Substitutions in a minibinder for Cas2e

The target is the bacterial type I-E CRISPR-associated endoribonuclease Cas2e: MALVVVVTRDVADRFRGYLASVMLEVSTGVYVAPRMNKGVRERTWSVLAEWHRCEPRGSVAMVWRERTRSGVSGSRSWGRR

The starting binder is: DNEEKLIKLWAILKYFVEKMEGYIEAGENEKVGELFAQLRKELKKLGFSPTGILTIVLTVLAYITDDEEEFEEYVEEVKEFFEEFAEQ

A model of the two together, with the target as the first chain:
């Protein structure tokens, strides 16, 4: 189970709809989830990455902290340069 | 400034989560309340609205508690705390 933060910029509306279905929007383009299991986290990223490949626009970054392993953290991102 | 906002928010969350986990394990609820007050101030500096701040605080609380009953007990304390501040 992990605390997850996702931040987006200039992404298509479908990103907001999807992220809002699995996370809580705390401001425009900023999403949090208190307890996202690894499977849901990886699937969430897979959906975002697939959408980006099909329509590369904007940027997305995801960071997380796993509760059970001394706060093991990770990150993934993509975006225009 | 997507990445800068993420970096700042994440640094704040990691700091407060570690502190809160320690105090909860020790049973020091009053110190947890003080940390939530400090977290609120930091999130306000980042430009989050009152609703966004409350959502983040509740997300942190849900992350650090072990079950829904424990979460609900803390949620009532947090809500009362925020209402008291709003009245001042």
């Amino acid at each position: 189970m992990a605390l997850v933060v996702v931040v987006t910029r200039d992404v298509a509306d479908r990103f907001r709809g999807y992220l809002a279905s699995v996370m809580l929007e705390v401001s425009t383009g900023v999403y949090v989830a208190p307890r996202m299991n690894k499977g849901v986290r990886e699937r969430t990223w897979s959906v975002l990455a697939e959408w980006h490949r099909c329509e590369p626009r904007g940027s997305v970054a995801m960071v997380w902290r796993e509760r059970t392993r001394s706060g093991v953290s990770g990150s993934r991102s993509w975006g225009r340069r | 400034d997507n990445e800068e906002k993420l970096i700042k928010l994440w640094a704040i969350l990691k700091y407060f989560v570690e502190k809160m986990e320690g105090y909860i394990e020790a049973g020091e609820n009053e110190k947890v309340g003080e940390l939530f007050a400090q977290l609120r101030k930091e999130l306000k500096k980042l430009g989050f609205s009152p609703t966004g701040i409350l959502t983040i605080v509740l997300t942190v609380l849900a992350y650090i508690t072990d079950d829904e009953e424990e979460f609900e007990e803390y949620v009532e304390e947090v809500k009362e705390f925020f209402e008291e501040f709003a009245e001042q």

All structures and binding effects here are computed predictions, not measurements.

The first variant makes binder substitutions Asn2Thr, Trp10Val, Thr59Phe and Ala62Val. Asn2 contacts the target's Val7, Arg9 and Ser59, Trp10 its Leu3, Val5 and Val63 to Arg65, and Thr59 and Ala62 its Pro34 region. Does predicted binding improve?

Result: No, a large regression, with no reliable pose. Valine may leave a gap where tryptophan sat, or the enlarged residues may crowd Pro34.

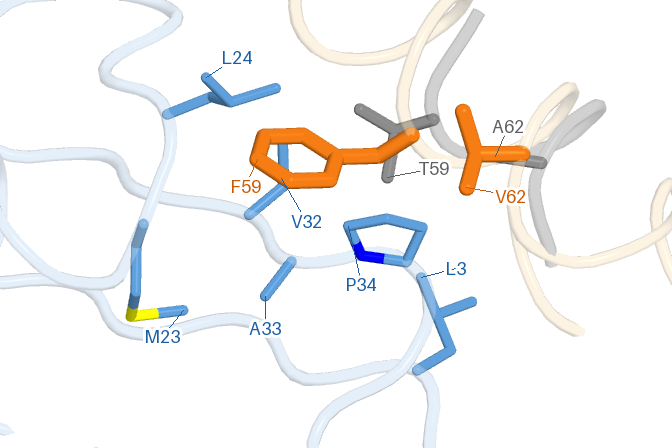
Thr59Phe and Ala62Val overlaid on the earlier pose near target Val32 and Pro34, with old side chains gray, new ones orange and target residues blue. The close-ups each come from a single predicted structure, whose polar contacts are dashed; the text goes by what most predictions agree on, which may be fewer bonds.

Binder Asn2 hydrogen-bonds to target Ser59, Leu9 and Leu13 graze target Val5, and Ile56 rests on target Val26. With Asn2Asp, Leu9Tyr, Leu13Phe and Ile56Gln, would the modelled complex be more or less stable?

Result: Much less stable, and its arrangement is uncertain. Added bulk and polarity may suit these valines poorly.

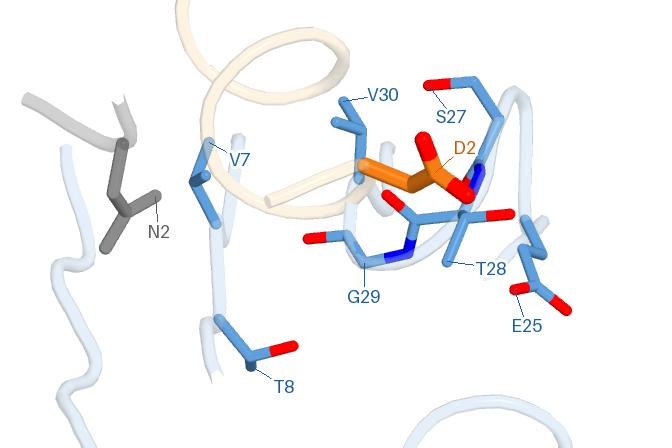
Asn2Asp overlaid on the earlier pose near target Val7 and Thr8.

Binder Leu13 brushes target Val5, while Tyr63 lies against target Ala2, Leu3, Pro34, Arg65 and Arg67. Rate Leu13Tyr with Tyr63Glu: predicted to help, hurt or be neutral?

Result: Hurts greatly. No dependable complex emerges to show which substitution is responsible.

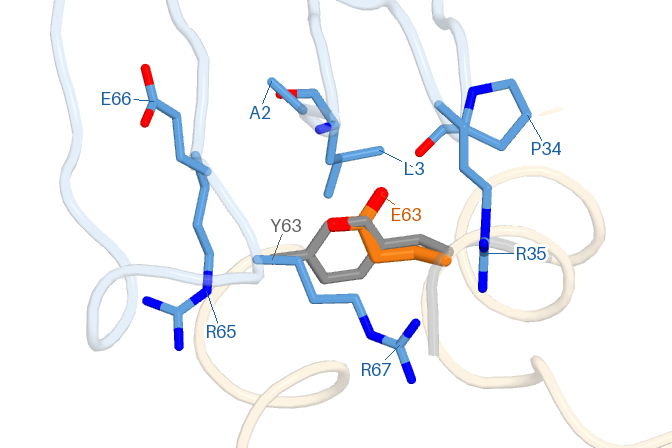
Tyr63Glu overlaid on the earlier pose near target Leu3, Pro34 and Arg67.

Binder Asp66 forms a salt bridge with target Arg67, and Leu13 lies at the edge of target Val5. Does Leu13Lys with Asp66Pro improve predicted binding?

Result: No, it falls sharply, leaving the pose unresolved. Proline cannot keep the salt bridge, and lysine may bring charge into a nonpolar area.

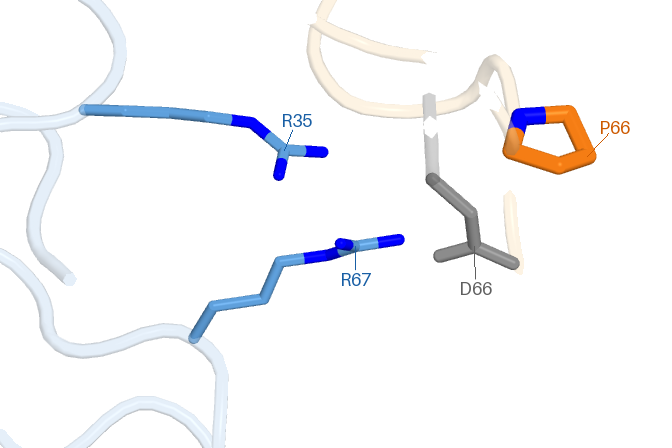
Asp66Pro overlaid on the earlier pose beside target Arg35 and Arg67.

Binder Glu21 pairs with target Arg65, and Thr55 sits on target Leu24 and Val26. Would Glu21Met and Thr55Asp make the modelled complex more or less stable?

Result: Far less stable, without a trustworthy pose. Losing a charge pair and pressing a carboxylate onto hydrocarbon could both be costly.

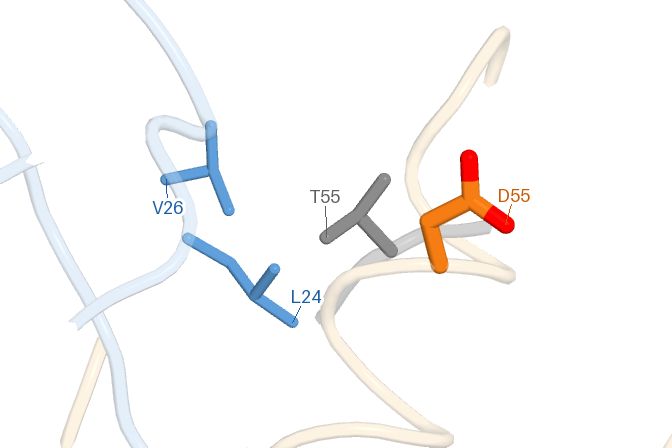
Thr55Asp overlaid on the earlier pose beside target Leu24 and Val26.

Binder Lys5 touches target Val30, and Tyr63 reaches target Arg65 and Arg67. How does Lys5Arg with Tyr63Arg rate in prediction: helpful, harmful or neutral?

Result: Very harmful, with no clear docking. The target's arginines may repel another positive charge.

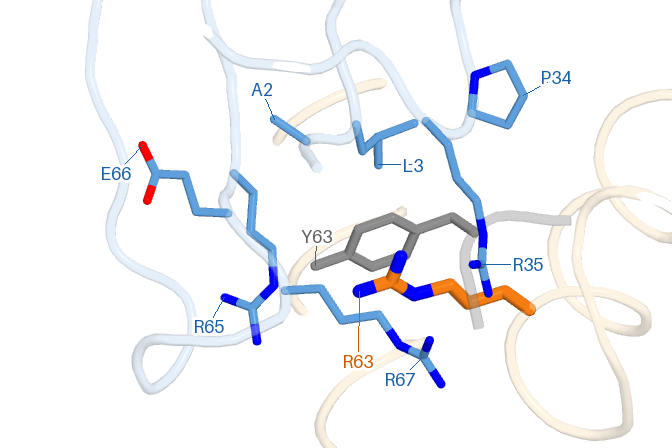
Tyr63Arg overlaid on the earlier pose near target Arg35, Arg65 and Arg67.

The next variant pairs Tyr63Arg, at that same site, with Lys14Tyr, whose lysine only skims target Ser73. Is predicted binding improved?

Result: No, a large regression, again without a reliable pose. The shared arginine is the likely cause, though it is never tested alone.

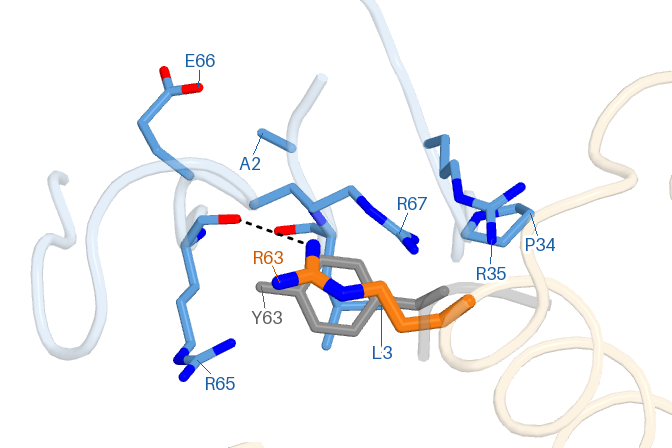
Tyr63Arg near target Pro34, Arg65 and Arg67.

Binder Asn2 meets target Val7, Arg9 and Ser59, and Tyr63 covers target Leu3 and Pro34 beside the arginines. With Asn2Val and Tyr63Asp, is the modelled complex more or less stable?

Result: More stable, and this becomes the best design so far. Binder Val2 keeps the Val7 and Arg9 contacts without the Ser59 hydrogen bond, while Asp63 hydrogen-bonds to the target backbone at Leu3 and Arg35. Nonpolar packing and a short acid in basic surroundings may both contribute.

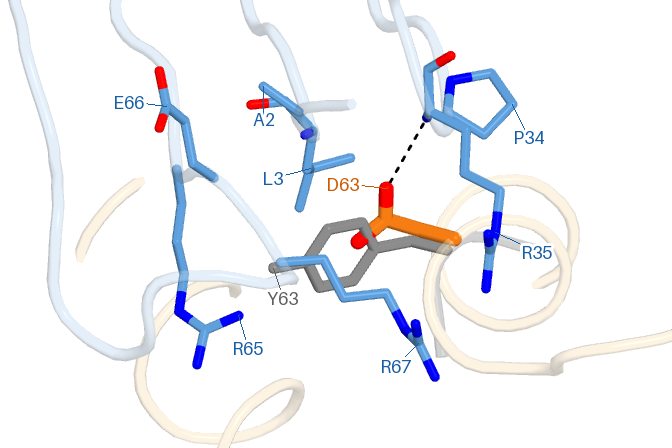
Tyr63Asp near target Leu3, Pro34, Arg35 and Arg67.

In this new design, Lys5 touches target Val30, Leu6 covers target Val5, Val7, Ala61 and Val63, Lys14 skims target Ser73, and Thr65 makes a backbone hydrogen bond to target Arg35. Are Lys5Leu, Leu6Ala, Lys14Asn and Thr65Ile predicted to help, hurt or be neutral?

Result: They help, and all are carried forward. Binder Leu5 and Ala6 meet target Val7, Asn14 grazes target Leu3, and Ile65 has no lasting contact. Binder Leu9 and Leu13 now pack on target Val5 and Val32, although Glu21 loses its salt bridge. The smaller alanine may let the first helix settle against the target's strands.

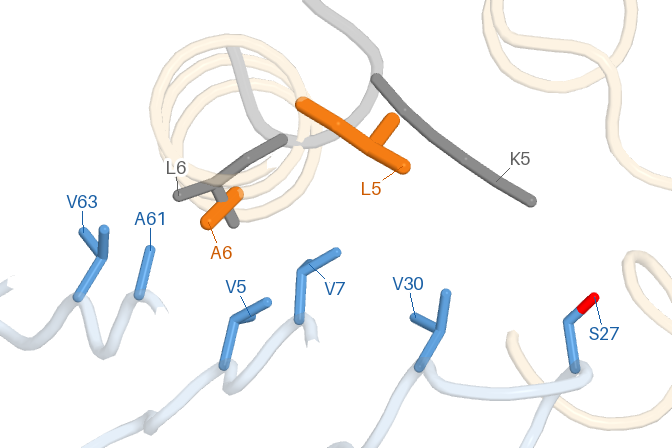
Leu6Ala and Lys5Leu near target Val5, Val7, Val30 and Val63.

Binder Glu3 bonds with target Ser77 and Arg81, Ile56 touches target Val26, Thr59 meets target Leu24 and Pro34, and Asp63 now pairs with target Arg35. Do Glu3Gln, Ile56Asp, Thr59Ile and Asp63Ala improve predicted binding?

Result: No, a regression. Binder Ile59 adds target Val32, but both salt bridges disappear and Asp56 puts a charge against Val26, which plausibly outweighs that gain.

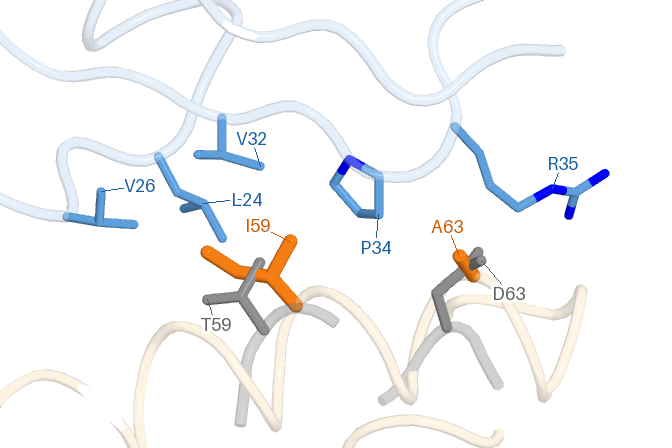
Thr59Ile and Asp63Ala near target Val32, Pro34 and Arg35.

Binder Val2 now spans target Val7 to Arg9 and Ser59 to Ala61, and Leu13 touches target Val32. Would Val2Pro and Leu13Ile make the modelled complex more or less stable?

Result: About equally stable, so neither is kept. Proline retains only Val7 and Arg9, while isoleucine adds target Leu3, so loss and gain may cancel.

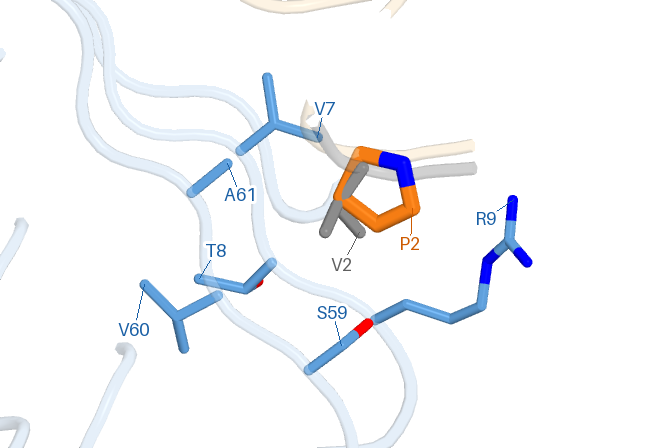
Val2Pro near target Val7, Arg9 and Ala61.

Binder Asp1 grazes target Arg9 and Arg80, and Leu9 rests on target Val5. Rate Asp1Asn with Leu9Phe: predicted to help, hurt or be neutral?

Result: Neutral, and not adopted. Asparagine makes no steady contact, while phenylalanine also reaches target Val26, Val30 and Val32. The contacts do not explain why this brings no gain.

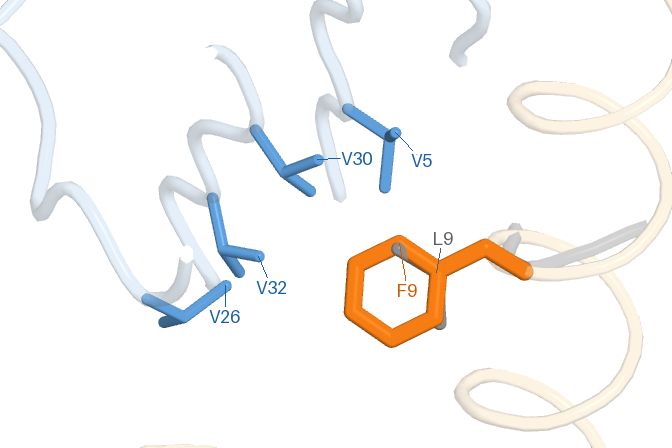
Leu9Phe among target Val5, Val26, Val30 and Val32.

Binder Asp1 and Val2 lie by target Arg9, Leu13 on target Val32, and Thr59 on target Leu24 and Pro34. Do Asp1Glu, Val2His, Leu13Tyr and Thr59Ser improve predicted binding?

Result: No, a large regression with no credible pose. Every variant with an aromatic at binder position 13 has fared badly, suggesting limited room, though each carries other substitutions.

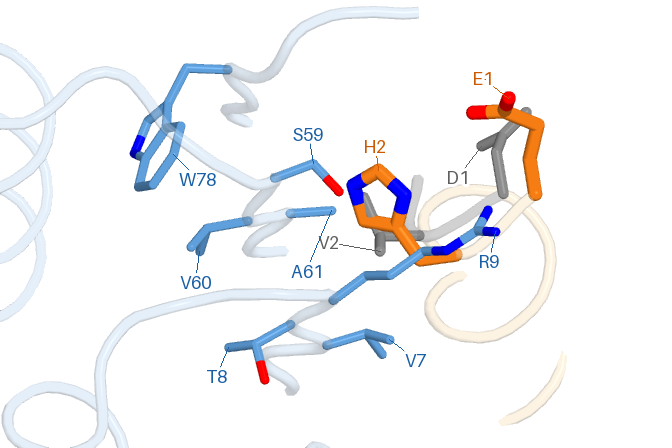
Val2His and Asp1Glu overlaid on the earlier pose near target Val7, Arg9 and Ser59.

Binder Glu3 bonds with target Ser77 and Arg81. Trp10 hydrogen-bonds to the target's Leu3 backbone and covers its Leu3, Val5, Val63 to Arg65 and Val72. With Glu3Gly and Trp10Met, is the modelled complex more or less stable?

Result: More stable, making this the best design so far. Those polar bonds go, but methionine keeps the packing and adds target Val4, while binder Asn14 gains target Arg65 and Gly71. A flexible chain may fit here better than a rigid ring, though glycine's share is unknown.

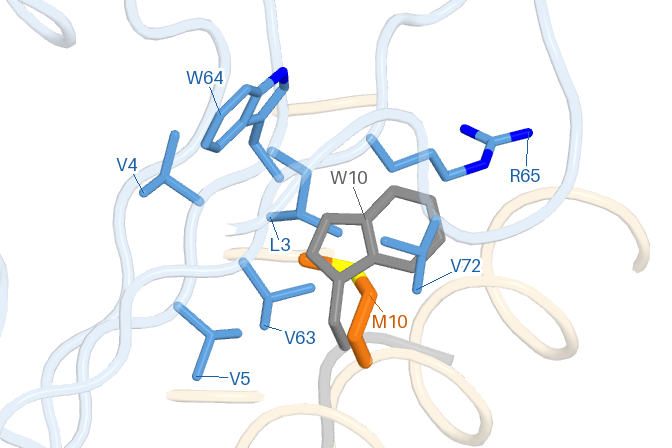
Trp10Met among target Leu3, Val4, Val5 and Val63.

Binder Met10 now occupies that site, and Ile65 brushes target Arg35. Are Met10Phe and Ile65Leu predicted to help, hurt or be neutral?

Result: They hurt. Phenylalanine gains target Ser73 but loses Val4 and Val72, Leu65 makes no steady contact, and binder Asn14 loses its packing. This again suggests that a ring fits less well.

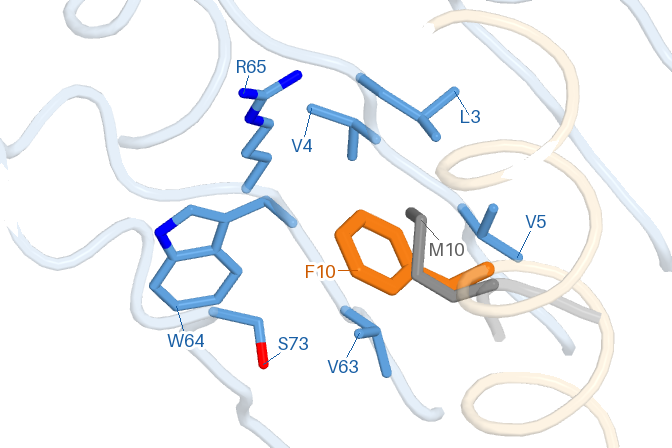
Met10Phe near target Leu3, Val5, Val63 and Trp64.

Binder Glu18 pairs with target Arg65, while Asp63 touches target Pro34, hydrogen-bonds to Arg35 and now pairs with Arg67. Does Glu18Asp with Asp63Phe improve predicted binding?

Result: No; it is neither better nor worse, and neither is kept. Binder Asp18 preserves its salt bridge, Phe63 packs across target Ala2, Leu3, Pro34, Arg65 and Arg67, and binder Asp66 pairs with Arg67. Aromatic packing apparently can replace the acid's interactions.

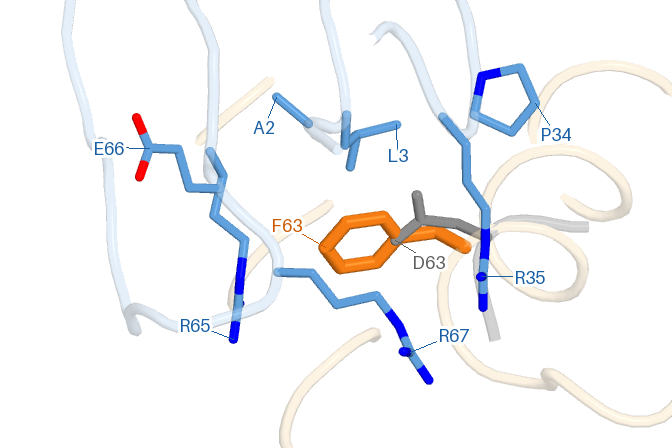
Asp63Phe near target Leu3, Pro34, Arg65 and Arg67.

Binder Ile7 grazes target Val63, Ile56 touches target Val26, Ala62 rests on target Pro34, and Ile64 makes a backbone hydrogen bond to target Arg35. Would Ile7Leu, Ile56Leu, Ala62Gly and Ile64Val make the modelled complex more or less stable?

Result: Less stable. The leucines gain packing on target Val63 and Val32, but glycine loses Pro34 and valine loses the hydrogen bond. Glycine may also loosen the helix.

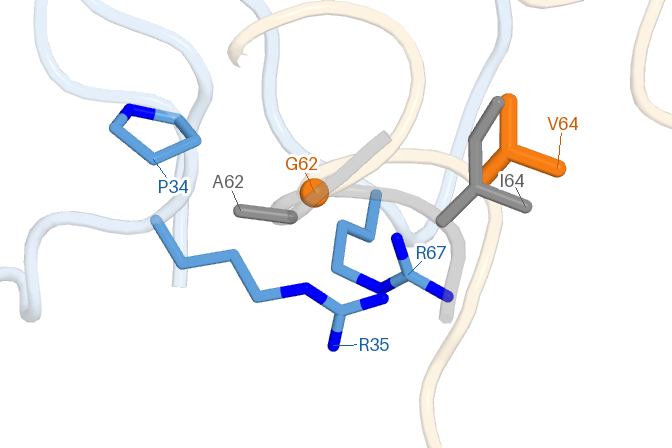
Ala62Gly and Ile64Val near target Pro34, Arg35 and Arg67.

The best design overall, predicted to bind far better than the start and with a confidently modelled interface, carries Asn2Val, Glu3Gly, Lys5Leu, Leu6Ala, Trp10Met, Lys14Asn, Tyr63Asp and Thr65Ile: DVGELAIKLMAILNYFVEKMEGYIEAGENEKVGELFAQLRKELKKLGFSPTGILTIVLTVLADIIDDEEEFEEYVEEVKEFFEEFAEQ

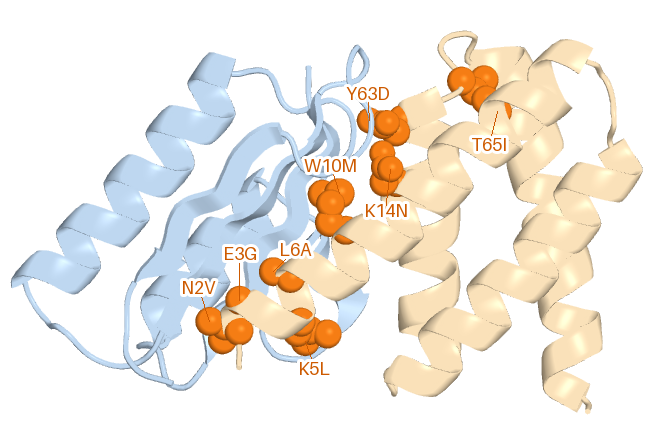
The final complex, with the target pale blue, the binder pale orange and side chains differing from the start as orange spheres.

The predictions favor a nonpolar first helix against the target's Leu3, Val5, Val7 and Val63: valine at binder position 2, leucine at 5, alanine at 6, flexible methionine at 10, and leucine or isoleucine at 13. Binder Phe48, Thr55, Ile56, Thr59 and Ala62 supply uncharged cover for the target's Leu24, Val26, Val32 and Pro34. The target's Arg35, Arg65 and Arg67 are met by acids at binder positions 18, 21, 63 and 66, with an aromatic also tolerated at 63, and by backbone hydrogen bonds from 62 to 64.

The predictions disfavor arginine at binder position 63, acids at 55 or 56, aromatics or lysine at 13, and glycine at 62. Each was tested alongside other substitutions, so these cautions remain inferences.